# Computational notebook: a 63-residue minibinder against a HIT domain-containing protein

Target, HIT domain-containing protein from Mortierella (possibly one domain of it): MRHWHDDDNIIITDAYPKAKVHMLVLPRKPVDKVTDLVGEAGIRTVEGLIRVATTLMGTLKAENAYLDFKMGFHVIPSMRQLHLHVISQDFCSPYLRNAQHWNSFNTRFFIPPEEVIKTIREKGSFQKTAEELNTYGRMKKITMVCNQCSQAIKSVPMLHHHLSDHFTHKVKALTRM

Starting binder: RIVTVFVFVIRGDGFRFVLFSFDADDDDDDDDDDDDDGRDAERQLLLELLLDNWDEFLRRLRR

In silico complex, binder last:
């Protein structure tokens, strides 16, 4: 791979990464948010992001054998300019500081890009009603549930310890192979 | 407090550079509840600066 950008898209690190690896893939052209995407132009925008993110994930996985990755959009983003998250599933980061951080990646708030394409094809856009947006907002505040074992976690310090244990066991299991 | 964002351009030879240092503290000592809004405003500003200057950043990477 010679470039991790193309004429239309760029890759950056998140300034406050919520996992061991947390990258953003963005279009160069102005696009505020995923719910603004309409029609075939919207689909082409997401397809371009997926192509870049898929190549990125392949390289990241090859360099980080103990990490698993997912890509997705936040349905209600915290900053303007459309960005596709590429994030490792360990979530072992001091910048993960509250339940809203966790739930933004570990509930339906985190939308796979293929679902965005499917919705635009079926409905013409990825627009959400006010009621739908309120439902997504509530998802950020639910009890944290571990993404690996489904255990309910009562506090962020407990979550950090719990996730660290998972990562340690994963490393030990893989080094025995 | 200094915030640093890396821009990754990966080639056969591997390349990156550090783009922005930014003092995030405009008020007295941090309250944890306030940090998320300030951090998101920082992320927004850094992103706008990067996008506005992307061609210049590409020229710097090619050295």
């Amino acid at each position: 791979m010679r470039h991790w950008h193309d004429d239309d898209n760029i890759i950056i690190t998140d300034a406050y990464p919520k996992a061991k690896v947390h990258m953003l893939v963005l279009p160069r052209k102005p696009v505020d948010k995923v719910t603004d995407l309409v029609g075939e132009a919207g689909i082409r925008t997401v397809e371009g992001l997926i192509r870049v993110a898929t190549t990125l994930m392949g390289t990241l996985k090859a360099e980080n054998a103990y990490l698993d990755f997912k890509m997705g959009f936040h349905v209600i983003p915290s900053m303007r300019q459309l960005h596709l998250h590429v994030i490792s599933q360990d979530f072992c980061s001091p910048y993960l500081r509250n339940a809203q951080h966790w739930n933004s990646f570990n509930t339906r708030f985190f939308i796979p890009p293929e679902e965005v394409i499917k919705t635009i094809r079926e409905k013409g856009s990825f627009q959400k009603t006010a009621e739908e947006l309120n439902t997504y907002g509530r998802m950020k505040k639910i009890t944290m549930v571990c993404n690996q074992c489904s255990q309910a976690i009562k506090s962020v310090p407990m979550l950090h310890h719990h996730l660290s244990d998972h990562f340690t066991h994963k490393v030990k299991a893989l080094t025995r192979m | 407090r200094i915030v640093t964002v890396f821009v990754f351009v990966i080639r056969g030879d591997g390349f990156r550079f550090v783009l922005f240092s930014f003092d995030a503290d405009d008020d007295d000592d941090d309250d944890d509840d306030d940090d998320d809004d300030g951090r998101d405003a920082e992320r927004q500003l850094l992103l706008e600066l990067l996008l506005d200057n992307w061609d210049e950043f590409l020229r710097r990477l090619r050295r």

The complexes were modelled and the effects on binding were predicted from those models; nothing here was measured.

1. The first candidate carried F6K/R43M/L58I. Phe6 lay on the binder's first strand, and Arg43 and Leu58 on its long helix. The starting design, the parent here, had no reliably modelled pose, so the old contacts of these residues cannot be described. The triple mutant is predicted to boost binding by a large margin, and it became the parent. In its model, Lys6 paired backbone to backbone with target Thr13 and lay against that residue. Met43 nestled among target Asp14, Ala15, Tyr16 and Met79, and Ile58 touched target Asp7. An uncharged, flexible Met probably suits this mixed surface better than Arg, but the three mutations came together and their shares cannot be separated.

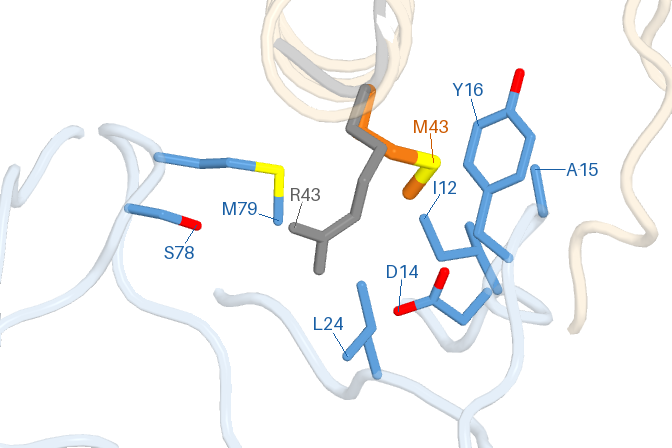
Close-up of R43M, with the old side chain in gray, the new one in orange and target residues, including Asp14, Ala15, Tyr16 and Met79, in blue. In every panel, a dashed line is a polar contact in that particular model; a bond that most other predictions lack is treated as absent in the text.

2. The next candidate combined F8Y/I10L, both on strand 1. In the parent, Phe8 paired through its backbone with target Ile11 and packed against Ile11 and Met23. Ile10 paired through its backbone with target Asp6 and touched Trp4, Val52 and Thr55. The pair ranks plainly higher by prediction, and Tyr8 and Leu10 were carried forward. Tyr8 kept every contact of Phe8. Leu10 kept its backbone pairing but now packed on Asp6, while Ile58 of the binder gained contact with target Ile10. Both changes were conservative: one aromatic ring replaced another, and one aliphatic chain replaced its isomer. The contacts do not show which of them brought the gain.

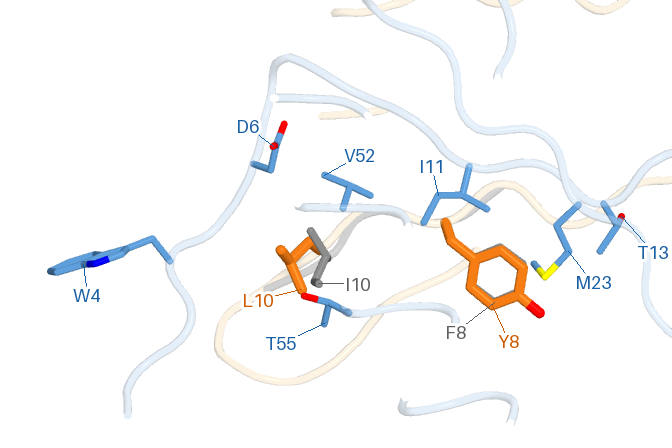
Close-up of F8Y and I10L, with target residues including Trp4, Asp6, Ile11, Met23 and Thr55.

3. Three mutations, R11K/D13N/D55T, were tried together. Arg11, in a loop, packed on target His5 and formed a salt bridge with Asp7. Asp13, in the same loop, was only marginally in contact with target His3. Asp55, on the helix, formed a salt bridge with target Arg28. The calculation strongly disfavored the candidate, and the parent stayed as it was. Lys11 still lay on His5 but lost the bridge to Asp7, Asn13 made no lasting contact, and Thr55 hardly met Arg28. Binder residues Leu46 and Ile58 also lost their packing. Thr carries no charge to offer Arg28, which probably contributed, though the triple change leaves each share open.

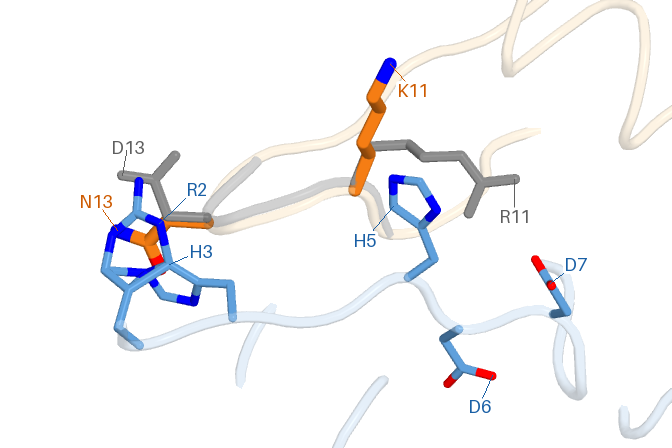
Close-up of R11K and D13N, with target residues including His3, His5, Asp6 and Asp7.

4. This candidate changed three helix positions, R39E/M43N/L46N. Arg39 packed on target Tyr16, Tyr95 and Arg97, with its positive charge close to that of Arg97. Met43 covered target Asp14, Ala15, Tyr16 and Met79, and Leu46 rested on Ile12. Predicted affinity decreases sharply, so the parent was kept. The model no longer placed the binder reliably, so no new contacts can be read from it. A plausible reason is that two polar Asn side chains replaced two nonpolar ones on the helix face that met the target, but the triple change does not isolate them.

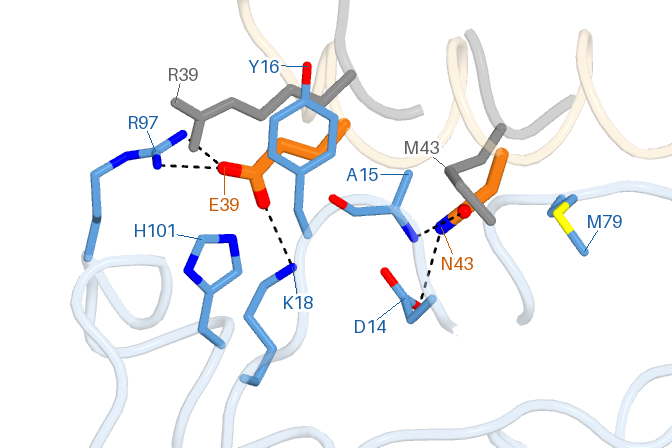
Close-up of R39E and M43N, with target residues including Asp14, Ala15, Tyr16, Met79 and Arg97.

5. R1Q/D40G came next. Arg1, at the start of the chain, hydrogen-bonded to target Tyr16, and Asp40, on the helix, hydrogen-bonded to target Ser78. The candidate is predicted to be deleterious, clearly though not drastically, and was set aside. Gln1 had no lasting contact, and Gly40 only grazed Met79. Nearby, binder Asp37 picked up a bond to Ser78, while Asp36 gave up its bonds to target Asn98 and His101 and bridged to Lys140 instead. Gly has no side chain with which to replace the lost Asp40 bond, which may account for part of the drop.

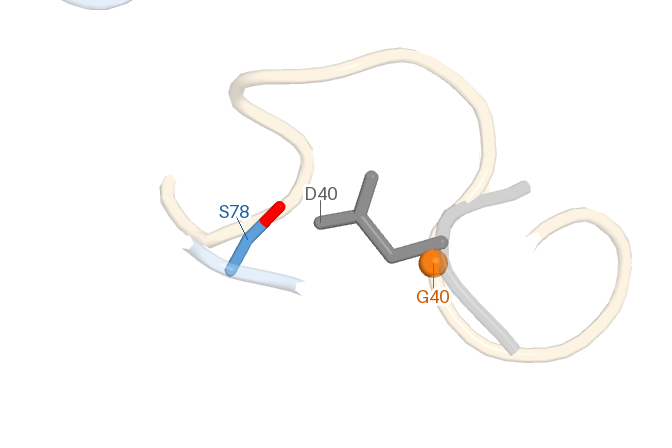
Close-up of D40G, with target residue Ser78.

6. The mutations here were L47F/L50V, both on the helix. Leu47 packed on target Leu26 and Met79, and Leu50 on target Ile12. The double mutant is favored by the calculation, a plain improvement, and Phe47 and Val50 joined the parent. Phe47 now reached Ile12, Leu24, Leu26, Met79 and His83, while Val50 shifted its contact to Ile10. The larger aromatic side chain probably fills this mostly nonpolar patch more fully than Leu did, although V50 arrived with it and may have helped.

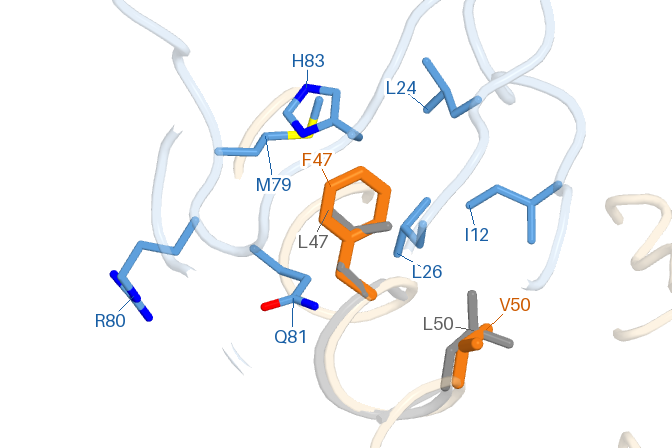
Close-up of L47F and L50V, with target residues including Ile12, Leu24, Leu26, Met79 and His83.

7. R1K/K6Y returned to the first strand and the residue at the chain's start. Arg1 hydrogen-bonded to target Tyr16, and Lys6 bonded to target Thr13 through its backbone. The pair ranks far lower by prediction, and the parent did not change. Tyr6 preserved the backbone bonds and even packed on Thr13, but Lys1 lost the link to Tyr16. Elsewhere, the backbone bonds of Leu10 to Asp6 and of Asp34 to Arg97 disappeared, as did the packing of Glu42 on Tyr16. The local contacts of Tyr6 do not explain so large a fall; the losses farther away suggest a less well-seated binder.

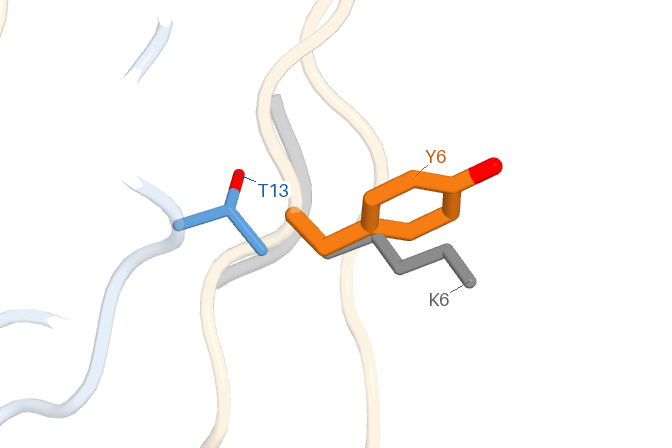
Close-up of K6Y, with target residue Thr13.

8. R39E was tried again, now with L51M. Arg39 still packed on target Tyr16, Tyr95 and Arg97, like charges close together, and Leu51 packed on target Gln81. The calculation put the candidate level with the parent, which was retained. Glu39 kept Tyr16 and formed a salt bridge with Arg97, while Met51 touched both Arg28 and Gln81. Opposite charges suit each other at Arg97, but the lost packing on Tyr95 may have offset that.

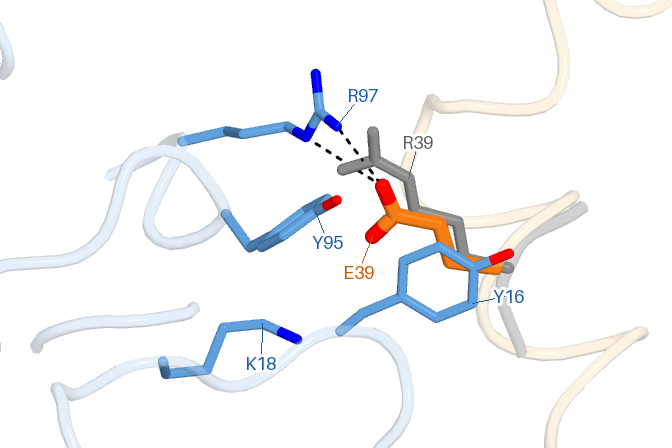
Close-up of R39E, with target residues Tyr16, Lys18, Tyr95 and Arg97.

9. V5L/R62Y paired a strand mutation with one near the end of the helix. Val5 packed on target Ala15; Arg62 had no lasting contact with the target. Predicted affinity decreases by a wide margin, and the parent remained in place. Leu5 moved its contact to Ile12, and Leu46 of the binder lost its own packing there. Tyr62 gained hydrogen bonds to target His5 and Asp7 and packed on His5. These extra contacts did not rescue the score, and the contact list alone does not explain the size of the loss.

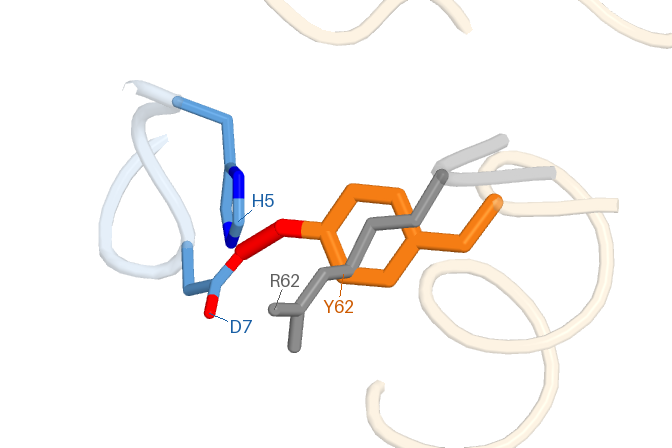
Close-up of R62Y, with target residues His5 and Asp7.

10. The candidate carried D32E/R39E. Asp32, in the loop before the helix, had no lasting target contact, whereas Arg39 packed on target Tyr16, Tyr95 and Arg97. Together the mutations are predicted to be neutral, so the parent was left alone. Glu32 also made no lasting contact. Glu39 again held Tyr16 and bridged to Arg97, while the backbone bond from Asp34 to Arg97 was lost. Swapping one acid for another at an exposed position would be expected to matter little.

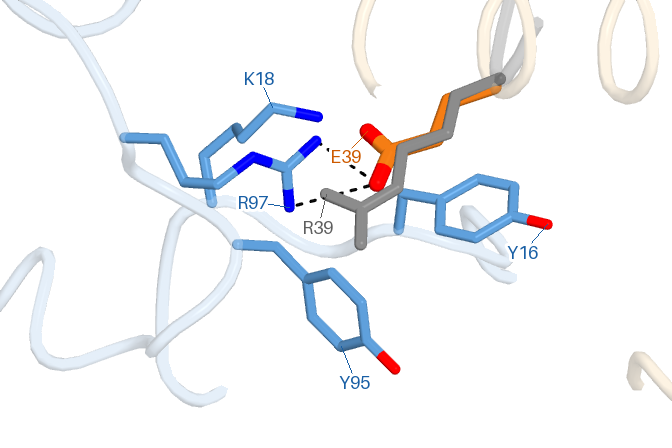
Close-up of R39E, here combined with D32E, with target residues Tyr16, Lys18, Tyr95 and Arg97.

11. Three mutations were combined, D13G/L51M/R60M. Loop residue Asp13 made only slight contact with target His3, helix residue Leu51 packed on target Gln81, and Arg60, also on the helix, touched nothing steadily. The candidate is strongly disfavored by the calculation, and the parent stood. Gly13 and Met60 had no lasting contacts; Met51 turned to Ile10 and Arg28. The neighbouring Gly12 lost its backbone pairing with target Trp4, and bonds from Asp34 and Asp36 also went. Because L51M was tolerated in trial 8, the trouble more likely lies with the other two mutations or with the combination. Gly13 may have loosened the loop, since Gly is the most flexible residue.

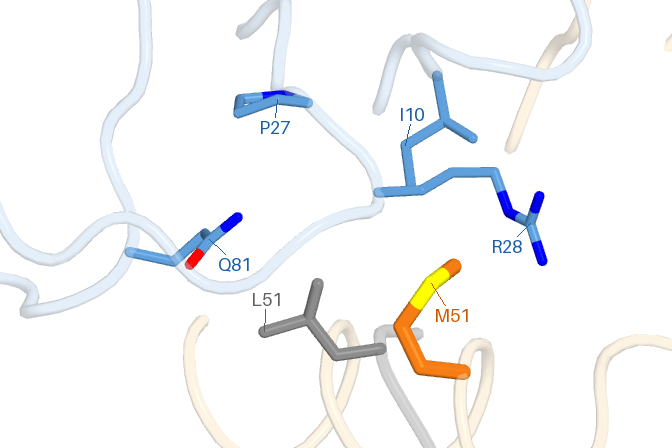
Close-up of L51M, with target residues Ile10, Pro27, Arg28 and Gln81.

12. D25T/D32E altered two loop residues, neither of which had a lasting target contact in the parent. The outcome is predicted to be no real change, and neither mutation was kept. Thr25 remained without contact, while Glu32 gained a hydrogen bond to target Arg97 through its backbone. Since that bond does not come from the side chain, it says little about Glu against Asp, and it brought no predicted advantage.

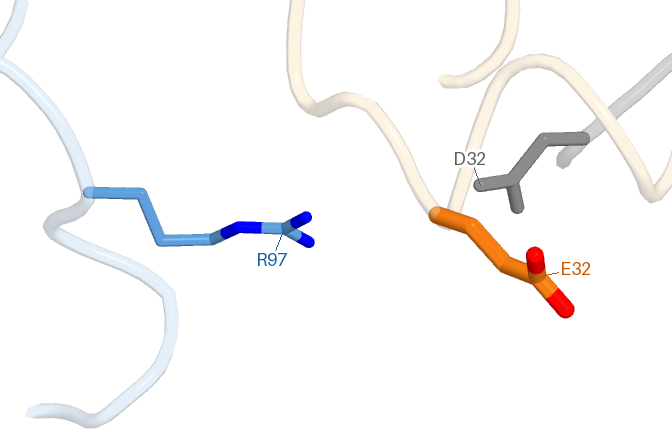
Close-up of D32E, with the old binder laid onto the new pose and target residue Arg97 drawn.

13. L10Y/G12F/F47D touched both the strand and the helix. Leu10 packed on target Trp4, Asp6 and Thr55 and paired with Asp6 through its backbone. Gly12 paired likewise with Trp4. Phe47 packed on target Ile12, Leu24, Leu26, Met79 and His83. The triple mutant ranks far lower by prediction, and the parent was unchanged. No dependable pose came out of the model, so the new contacts are unknown. Putting a charged Asp into the nonpolar patch around Phe47 is a likely contributor, but the two bulky additions cannot be cleared.

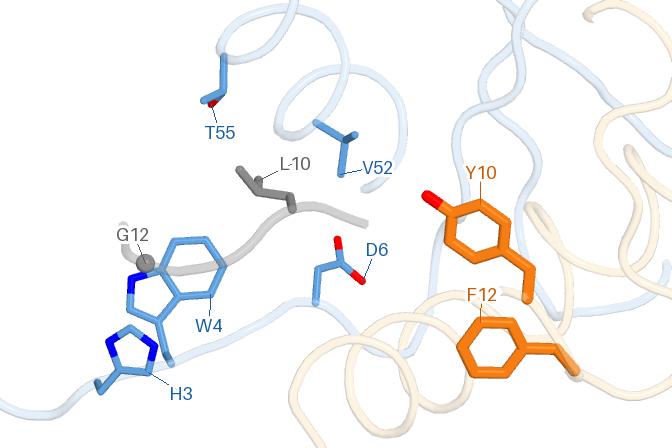
Close-up of L10Y and G12F, with the variant laid onto the earlier design's pose and target residues including Trp4, Asp6, Val52 and Thr55.

14. F47A/D55E tested two helix residues. Phe47 had its broad contact with target Ile12, Leu24, Leu26, Met79 and His83, and Asp55 its salt bridge with target Arg28. The change is predicted to diminish binding severely, and the parent was retained. Ala47 scarcely reached Leu26 and Met79, and Glu55 had no lasting contact despite keeping the negative charge. The small Ala probably leaves much of the patch uncovered, though the lost bridge at position 55 may share the blame.

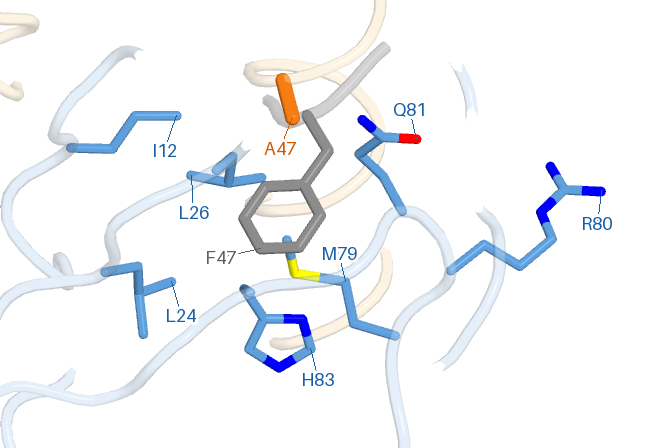
Close-up of F47A, with target residues including Ile12, Leu24, Leu26, Met79 and His83.

15. The mutations were L10Q/Q44D/L51N. Leu10 packed on target Trp4, Asp6 and Thr55 and paired with Asp6 through its backbone; Gln44 bonded to the backbone of target Arg80 and packed on it; Leu51 lay on target Gln81. Predicted affinity decreases greatly, so nothing was carried forward. Gln10 was left with fleeting contacts and no backbone pairing. Asp44 added a salt bridge with Arg80, and Asn51 hydrogen-bonded to Arg28. New polar contacts therefore did not make up for what was lost, perhaps because polar Gln suits the setting of Leu10 poorly.

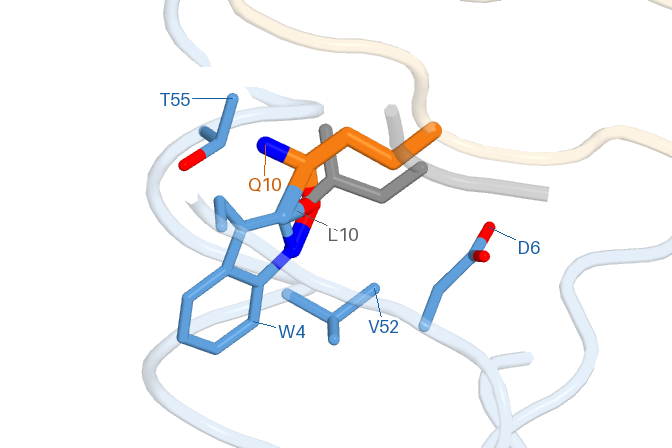
Close-up of L10Q, with target residues Trp4, Asp6, Val52 and Thr55.

16. E42V/R62K changed two helix positions. Glu42 hydrogen-bonded to target Tyr16 and packed on it, while Arg62 had no lasting contact. The candidate ranks level with its parent by prediction, and the parent was kept. Val42 could no longer make the hydrogen bond but still packed on Tyr16, and Lys62 formed a salt bridge with target Asp7. The retained packing and the new bridge may have balanced the lost bond.

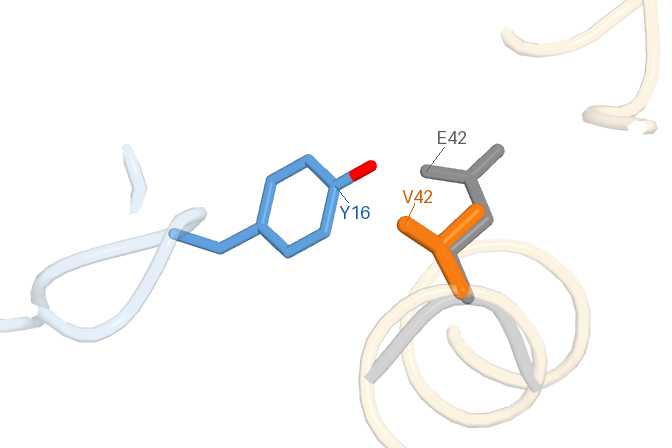
Close-up of E42V, with target residue Tyr16.

17. R39E/R62K put together two mutations already seen separately. Arg39 packed on target Tyr16, Tyr95 and Arg97, and Arg62 lacked lasting contact. The calculation again found no meaningful difference, so the parent continued unchanged. Glu39 bridged to Arg97 and Lys62 to Asp7, both pairings of opposite charge, while Asp34 lost its backbone bond to Arg97. Two added salt bridges thus brought no predicted gain, possibly because such exposed charges also lose contact with water.

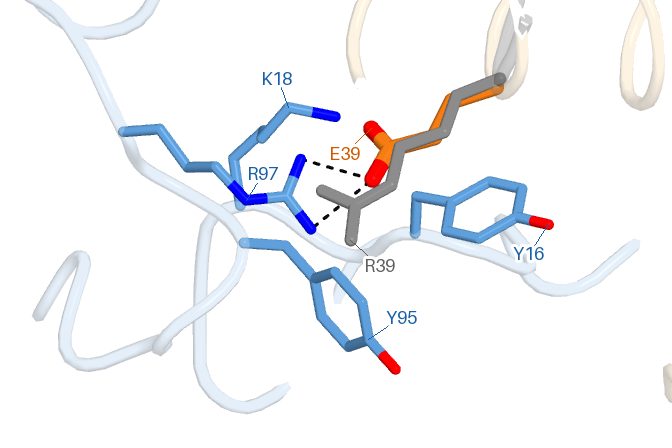
Close-up of R39E, here combined with R62K, with target residues Tyr16, Lys18, Tyr95 and Arg97.

18. The last candidate carried D36Q/E42R. Asp36, near the start of the helix, hydrogen-bonded to target Asn98 and His101; Glu42 bonded to and packed on target Tyr16. The pair is predicted to be neutral, and the parent was not replaced. Gln36 kept the bond to His101 and packed on it but dropped Asn98, while Arg42 reproduced both contacts with Tyr16. Arg1 lost its own bond to Tyr16. Gln and Arg can both hydrogen-bond, which probably explains why so much was preserved.

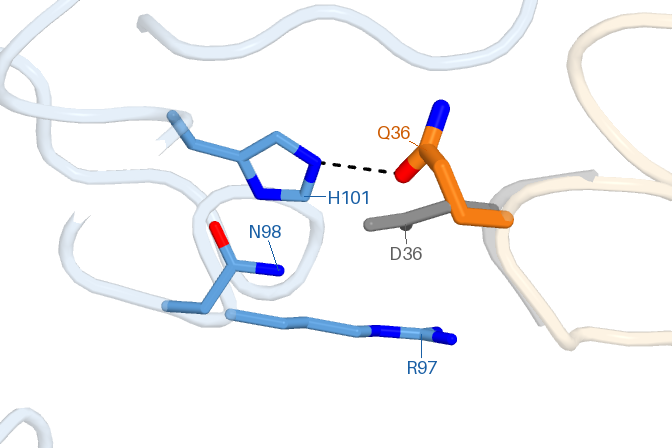
Close-up of D36Q, with target residues Arg97, Asn98 and His101.

The best design overall was the candidate from trial 6, with F6K, F8Y, I10L, R43M, L47F, L50V and L58I relative to the start. It is predicted to bind far better than the starting design, and its modelled pose is confident.

Final binder: RIVTVKVYVLRGDGFRFVLFSFDADDDDDDDDDDDDDGRDAEMQLLFELVLDNWDEFIRRLRR

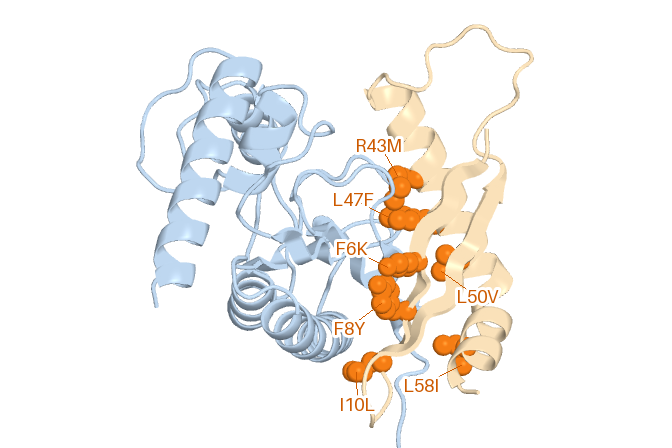
The whole final complex, with the target in pale blue, the binder in pale orange and the side chains that differ from the start as orange spheres.

What this target wants from a binder, as far as the predictions show, is a nonpolar helix face beside a well-paired strand. Position 47 is the clearest case: the calculations favor a large aromatic Phe against target Ile12, Leu24, Leu26, Met79 and His83, and both Ala and Asp there came with large losses, though always with other mutations. Met43 and Leu46 add nonpolar contact nearby, and replacing them with Asn is best avoided. On the strand, position 10 favors Leu; Tyr and Gln both appeared in candidates that fell far behind. Tyr8 suits the patch of Ile11 and Met23, and Lys6 is a sound choice beside Thr13.

Asp55 appears worth keeping opposite target Arg28, since both Thr and the longer Glu lost the salt bridge in poor candidates. Loop residues 11 to 13 also call for caution, because every candidate that altered them ranked far lower, though never through a single mutation.

Other positions are more forgiving. Position 39 accepts Arg or Glu, position 42 accepts Glu, Val or Arg, and position 62 accepts Arg or Lys; Tyr62 appeared only in a poor candidate. Position 32 accepts Asp or Glu. At position 51, Met was tolerated once, while Asn came only with a large loss. The broader lesson is that the predictions reward covering the nonpolar patch and keeping the strand paired, and that an extra salt bridge or hydrogen bond at the rim does not by itself raise the ranking.